Interviewer: The target is the stage 0 sporulation protein A homolog from Symbiobacterium thermophilum.

Target sequence: MAKIRVLVVDDHALVRTGLTKILSAQTDIEVIGEAESGNEARSLARSMPFDVMVLDISMPDLNGLQVAESLRREGCSGRIVFLSMYNKESFIFRALEAGALGYVSKSAPSDEVLRAVRWAHQGRIYLSPDSSTHIVAEY

Starting nanobody, numbered sequentially: EVQLVESGGGVVQPGGSLRLSCVASRISLGLSPVAWYRQTPGNQRDWLATITTSGVTYYADSVKGRFTVSRDNAKNTVYLQMNSLRPEDTALYYCRDITNIYWGQGTLVTVSS

This is the structural model for those sequences.
């Protein structure tokens, strides 16, 4: 049974380590790479086929939205799940416009990240409940 | 306690070969993807190669065709075979146990005449 190949991208080492541990504990998921910057994430994605990238939005060199837009322009087939401390409508809409299949609060329970990764692998969109509320209110 | 120890670094002429080893204690490398990185002074670590738990390998463009990562689970060891070495390959080389979140201390490779 093929595992979901995941890249974890976050400039905060504790968050990156925590995500890697949570994801790697699952029998259907394998974290195959890590990046601590947007530029490193782009380099990694170009050299390594992946199914899902768990991607922080707020990075100092190249933010996660820019990474996602760049990868889409380059024809990357991997799917993107954003993690964010921000729950603002503008970030959520930009994430969806960049082709992301997930947007999850960093404060969300770990099972939401797992669900988002599994849904994105299936081509389905996951928005955490708080993010969904913002989308509905503005539609 | 948990240790990853890289070895096999040294001085080699351009065009030469080296084989690096990453040996683990207190953890099984076979249960984790293992990656090789290198670092030059003043720069962040550059990803080079990954071998997954199922044995699938991936390489950065800068080393594809010259470097080969392999695994020997009986020896709890991951190798990086480096061929056709160039001066720009001079760096401190690290292995990374991704699942258990450990780095080795590094082994120095110098490519010079």
């Amino acid at each position: 049974m093929a595992k979901i190949r995941v890249l974890v991208v976050d400039d905060h080492a504790l968050v990156r380590t925590g995500l890697t541990k949570i994801l790697s504990a699952q029998t259907d998921i394998e974290v195959i790479g890590e990046a601590e910057s947007g530029n490193e994430a782009r380099s990694l994605a170009r050299s390594m086929p992946f199914d899902v990238m768990v991607l922080d939005i707020s990075m100092p060199d190249l933010n996660g939205l820019q990474v996602a837009e760049s990868l889409r322009r380059e024809g990357c087939s991997g799917r993107i799940v954003f993690l964010s401390m921000y729950n603002k409508e503008s970030f959520i809409f930009r994430a969806l416009e960049a082709g992301a299949l997930g947007y999850v609060s960093k404060s969300a329970p770990s099972d939401e990240v797992l669900r988002a990764v599994r849904w994105a692998h299936q081509g389905r969109i996951y928005l955490s409940p708080d993010s969904s509320t913002h989308i509905v209110a503005e539609y | 306690e948990v240790q990853l120890v890289e070895s096999g670094g040294g001085v080699v002429q351009p065009g030469g070969s080296l084989r690096l080893s990453c040996v683990a204690s207190r953890i099984s490398l076979g249960l984790s993807p293992v990656a090789w990185y290198r670092q030059t002074p003043g720069n962040q670590r550059d990803w080079l190669a990954t071998i997954t738990t199922s044995g699938v390998t991936y390489y950065a463009d800068s080393v594809k065709g010259r470097f080969t990562v392999s695994r020997d689970n009986a020896k709890n060891t991951v190798y990086l075979q480096m061929n056709s070495l160039r001066p720009e390959d001079t760096a401190l080389y690290y292995c990374r146990d991704i699942t258990n979140i450990y780095w080795g201390q590094g082994t120095l490779v110098t490519v010079s005449s």

All structures and binding effects discussed here are computed, and none has been measured.

What does Y58L do in the nanobody's CDR2?

Designer: It is predicted to bind far worse. Tyr58 hydrogen-bonds to target Arg5 and rests against Met48 and Pro49. Leucine has neither the hydroxyl nor the broad ring, and the variant has no reliable pose.

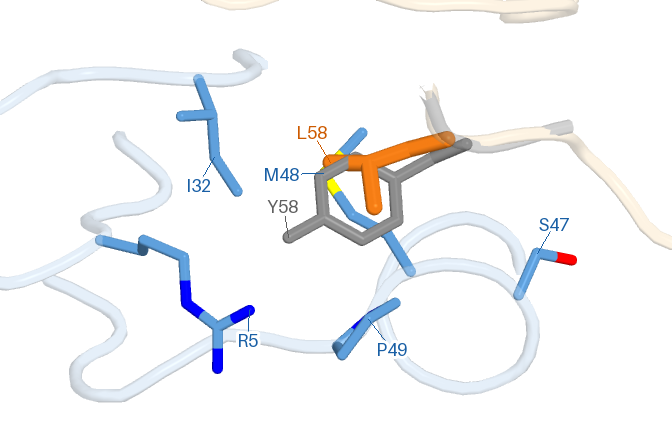
Y58L near target Arg5, Met48 and Pro49, with the old side chain gray, the new one orange and target residues blue. In every panel, a dashed line is a polar contact in that particular model; some don't hold up in repeat predictions, and the text doesn't count them.

Interviewer: And R96K, in CDR3?

Designer: Predicted affinity is essentially unchanged. Arginine and lysine both form a salt bridge with target Glu34, so either positive charge seems to serve. The baseline, our best design so far, keeps Arg96.

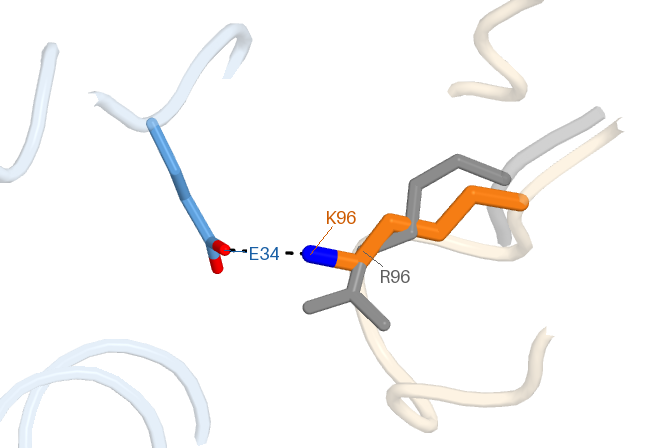
R96K beside target Glu34.

Interviewer: How does P33N fare in CDR1?

Designer: It underperforms in silico and is dropped. Pro33 lies against target Glu30, whereas the asparagine variant cannot be placed with confidence. Its polar amide may fit this spot poorly.

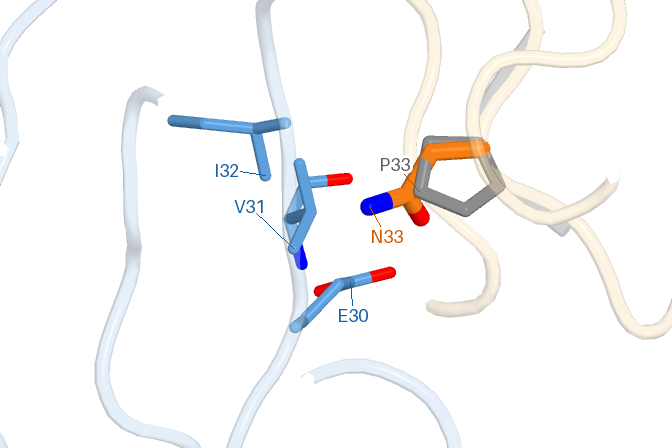
P33N overlaid on the earlier pose, near target Glu30, Val31 and Ile32.

Interviewer: What about T50N, in CDR2?

Designer: The calculation strongly disfavors it, so threonine stays. Thr50 only grazes target Ile32 and Met48, yet asparagine leaves the binding mode uncertain. Such light contacts don't explain so large a loss.

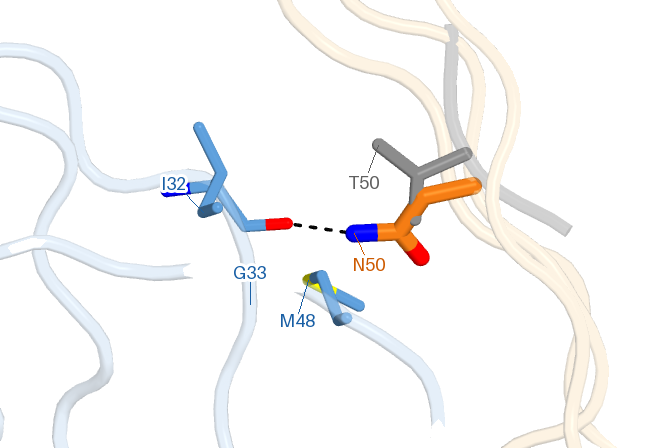
T50N near target Ile32, Gly33 and Met48.

Interviewer: Back in CDR3, what happens with I98M?

Designer: Predicted affinity decreases. Ile98 sits against target Val31 and Ile32, and methionine gives no dependable pose. It is still hydrophobic, but a flexible, unbranched chain may fill that space less well.

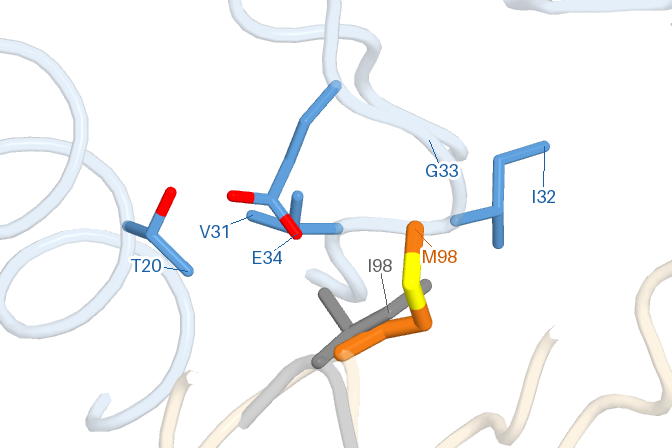
I98M overlaid on the earlier pose, near target Val31 and Ile32.

Interviewer: And I98V?

Designer: That is far inferior by the score, again without a trustworthy pose. Valine keeps the branching but is one carbon shorter, perhaps too short to pack well against target Val31 and Ile32. Ile98 remains.

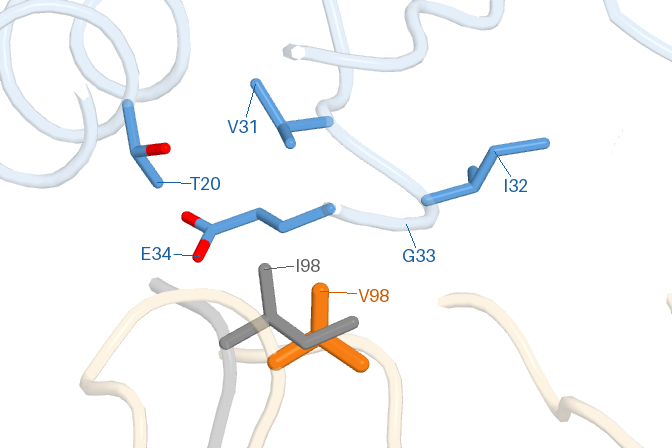
I98V near target Val31 and Ile32.

Interviewer: What comes of Y58E?

Designer: It underperforms badly in silico and is discarded. Glutamate could in principle pair with target Arg5, but no convincing complex emerges. It probably makes a poor substitute for the ring covering Met48 and Pro49.

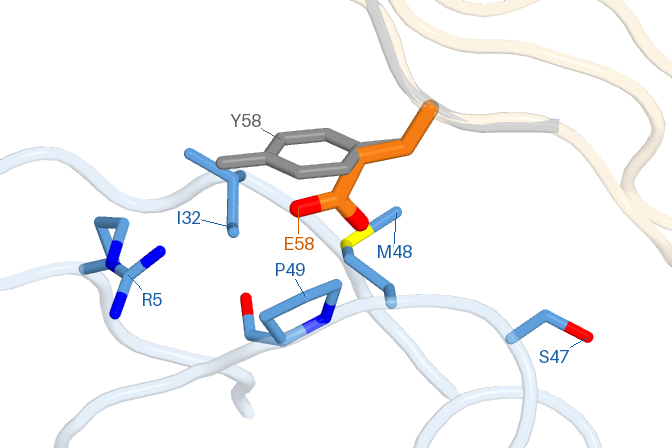
Y58E overlaid on the earlier pose, near target Arg5, Met48 and Pro49.

Interviewer: The next round combines P33T and T53S. What is the result?

Designer: The pair is favored by the calculation and enters the baseline. Thr33 hydrogen-bonds to target Glu30, where proline only packed. In CDR2, Ser53 keeps both of threonine's hydrogen bonds to Glu30, one involving backbone, but loses its packing. Elsewhere, binder Gln44 gains a hydrogen bond to target Ser37, and binder Thr99 eases away from target Ser24. Small hydroxyl groups plausibly suit the glutamate, though neither mutation can be credited alone.

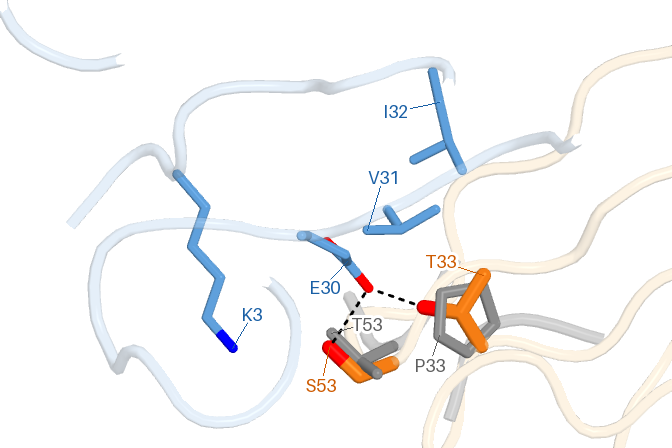
P33T and T53S around target Lys3, Glu30, Val31 and Ile32.

Interviewer: How does Y58L do on this baseline?

Designer: Predicted affinity falls sharply, and the pose is unresolved. Here Tyr58 packs against target Met48 and Pro49 without bonding to Arg5. That suggests the ring itself matters, and it stays.

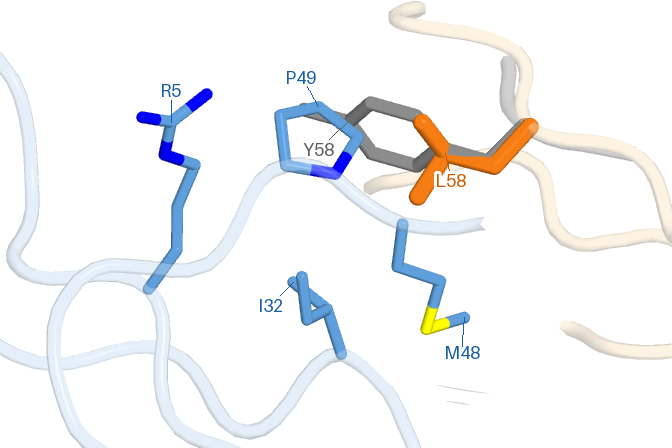
Y58L near target Arg5, Met48 and Pro49.

Interviewer: What about T33N?

Designer: It is predicted to bind much worse, so Thr33 is retained. Its hydrogen bond to target Glu30 gives way to an uncertain pose. Asparagine can donate hydrogen bonds too, so I suspect its size or shape is the problem.

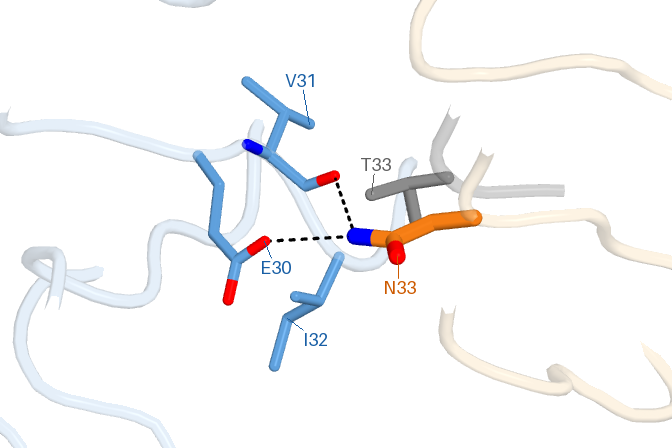
T33N near target Glu30, Val31 and Ile32.

Interviewer: And I101Q, in CDR3?

Designer: It outperforms the baseline in silico and is carried forward. Ile101 packs against Thr17, Thr20 and Lys21 on a target helix. Glutamine preserves that packing and adds hydrogen bonds to Thr17 and Glu34, so its amide seems to suit these polar surroundings.

Other contacts shift as well. Binder Thr33 now touches target Ile32, and binder Thr50 touches Met48. Hydrogen bonds disappear from binder Tyr37 and Thr50 to the target's Glu34 and Ile32 backbone, respectively, and from binder Gln44 to target Ser37.

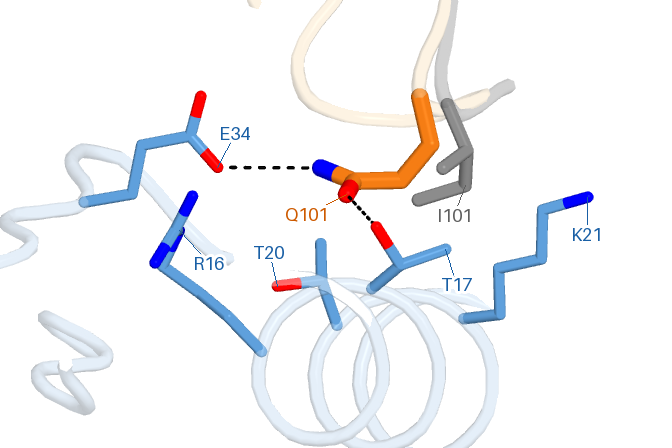
I101Q among target Thr17, Thr20, Lys21 and Glu34.

Interviewer: What happens when Y58E accompanies T99R, in CDR3?

Designer: Together they are heavily disfavored by the calculation, and neither is kept. Tyr58 was covering target Met48 and Pro49, while Thr99 just brushed Ser24. The variant has no credible pose. Y58E alone did badly earlier, so this says little about arginine at 99.

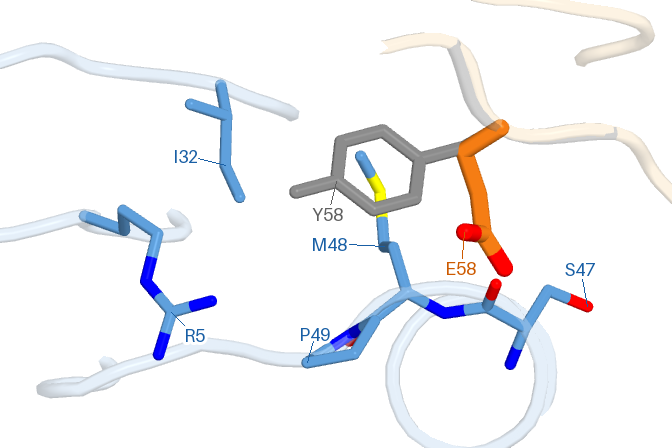
Y58E overlaid on the earlier pose, near target Arg5, Met48 and Pro49.

Interviewer: What does S53Y do?

Designer: It is inferior by the score, so serine stays. Tyrosine reaches target Lys3 and keeps the backbone hydrogen bond with Glu30, but loses serine's other bond to that residue. The new packing apparently doesn't compensate for a well-placed small hydroxyl.

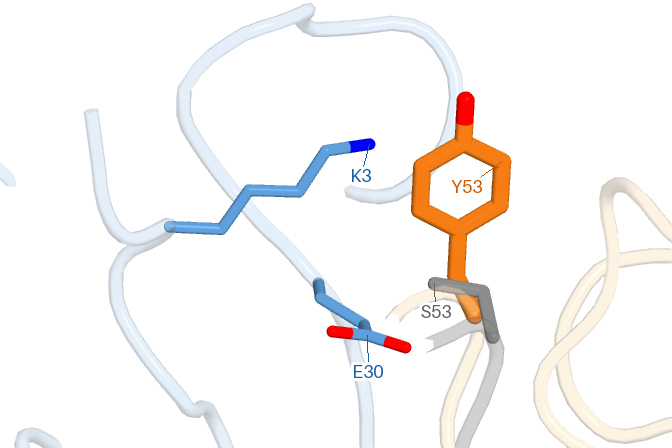
S53Y near target Lys3 and Glu30.

Interviewer: And I98Y?

Designer: Predicted affinity decreases, and isoleucine is retained. Ile98 contacts target Val31 in this baseline, whereas tyrosine lies along Ile32, Gly33 and Glu34. Binder Thr50 regains its hydrogen bond to the Ile32 backbone but leaves Met48, and binder Thr33 loses touch with Ile32. The bulky ring may disturb the fit along this target strand.

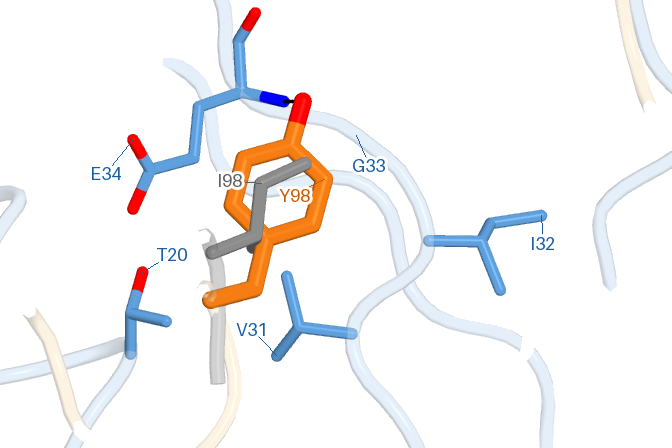
I98Y along target Val31, Ile32, Gly33 and Glu34.

Interviewer: How does T99H turn out?

Designer: It is predicted to bind far worse and is set aside. Histidine packs against and hydrogen-bonds to target Ser24, which threonine scarcely reached. Binder Thr50 also bonds to the Ile32 backbone, while binder Thr52 and Arg96 gain packing on Glu30 and Glu34, respectively. However, binder Thr33 loses its contacts with Glu30 and Ile32, and Thr50 leaves Met48. The binder may be shifting unfavorably, but these exchanges don't clearly explain the size of the drop.

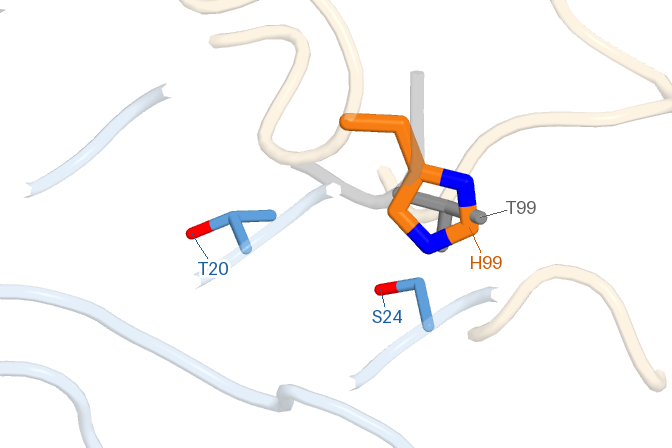
T99H near target Thr20 and Ser24.

Interviewer: What about T33A?

Designer: Predicted affinity increases, and Ala33 joins the baseline. Threonine's hydrogen bond to target Glu30 and its contact with Ile32 give way to simple packing against Glu30. Binder Thr50 trades its Met48 contact for a hydrogen bond to the Ile32 backbone, and binder Ile98 now touches Ile32. The smaller side chain may let its neighbors settle against the strand. The hydroxyl at 33 appears dispensable.

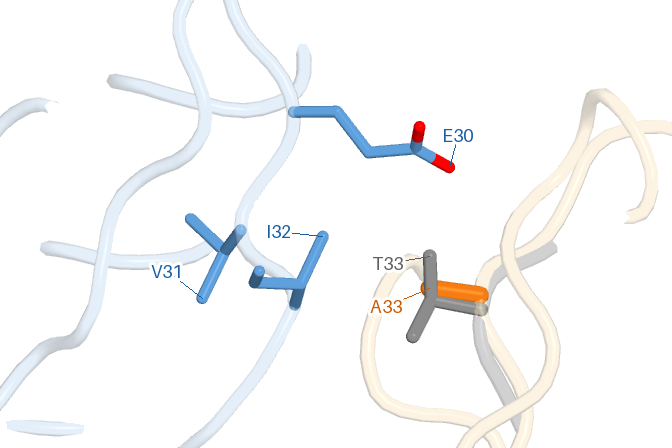
T33A near target Glu30, Val31 and Ile32.

Interviewer: What about Y58R together with N100R, in CDR3?

Designer: That combination greatly underperforms in silico and is dropped. Tyr58 now rests on target Ile32, Met48 and Pro49, while Asn100 hardly reaches Lys21. With both arginines, no reliable pose is found. Losing the ring is a likely cause, and positive charge near Lys21 could contribute, but the effects can't be separated.

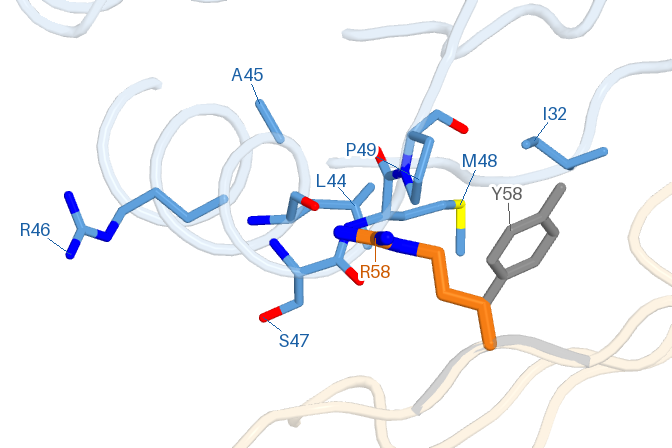
Y58R overlaid on the earlier pose, near target Ile32, Met48 and Pro49.

Interviewer: And Y58D?

Designer: The calculation disfavors it by a wide margin, so Tyr58 stays. The aspartate variant has no well-defined placement. A short, charged side chain is presumably ill suited to covering target Ile32, Met48 and Pro49.

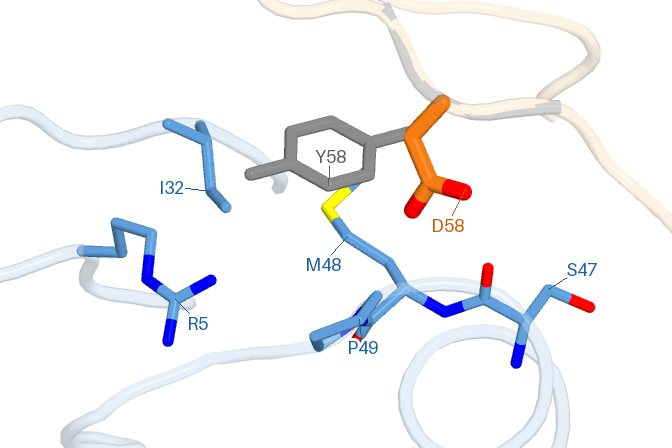
Y58D overlaid on the earlier pose, near target Ile32, Met48 and Pro49.

Interviewer: Which design comes out best overall?

Designer: The one carrying P33A, T53S and I101Q relative to the start. It is predicted to bind far better than the starting nanobody, and its interface is modelled with confidence.

Final sequence: EVQLVESGGGVVQPGGSLRLSCVASRISLGLSAVAWYRQTPGNQRDWLATITSSGVTYYADSVKGRFTVSRDNAKNTVYLQMNSLRPEDTALYYCRDITNQYWGQGTLVTVSS

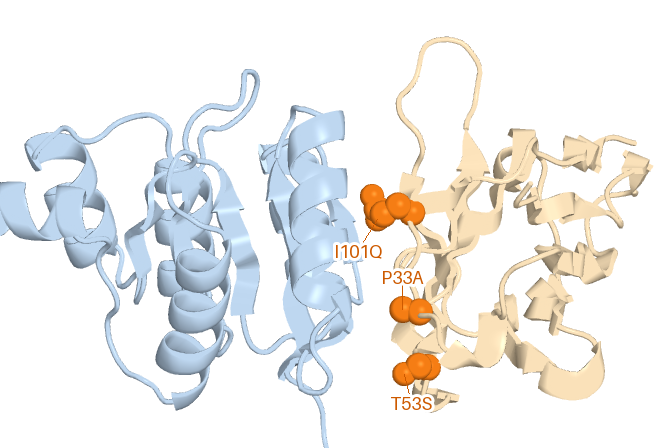
The final complex, with the target pale blue, the binder pale orange and side chains that differ from the start as orange spheres.

Interviewer: What does this target want from a binder?

Designer: The predictions favor aromatic cover for the patch around target Met48. Binder Tyr58 lies on Ile32, Met48 and Pro49, and framework Trp47, which is never varied, lies on Leu44, Ser47 and Met48.

Along the target stretch from Glu30 to Glu34, they favor closely fitted side chains. The binder does best with a small alanine at 33 and a serine at 53 that hydrogen-bonds to Glu30. Thr50 bonds to the Ile32 backbone, and isoleucine at 98 outperforms methionine, valine and tyrosine. Arginine or lysine at 96 pairs with Glu34. Against the target helix, glutamine at 101 supplies both packing and hydrogen bonds.

The predictions argue against leucine or charged residues at binder position 58, asparagine at 33 or 50, tyrosine at 53 and histidine at 99. An added contact seems to help only when the rest of the interface still fits.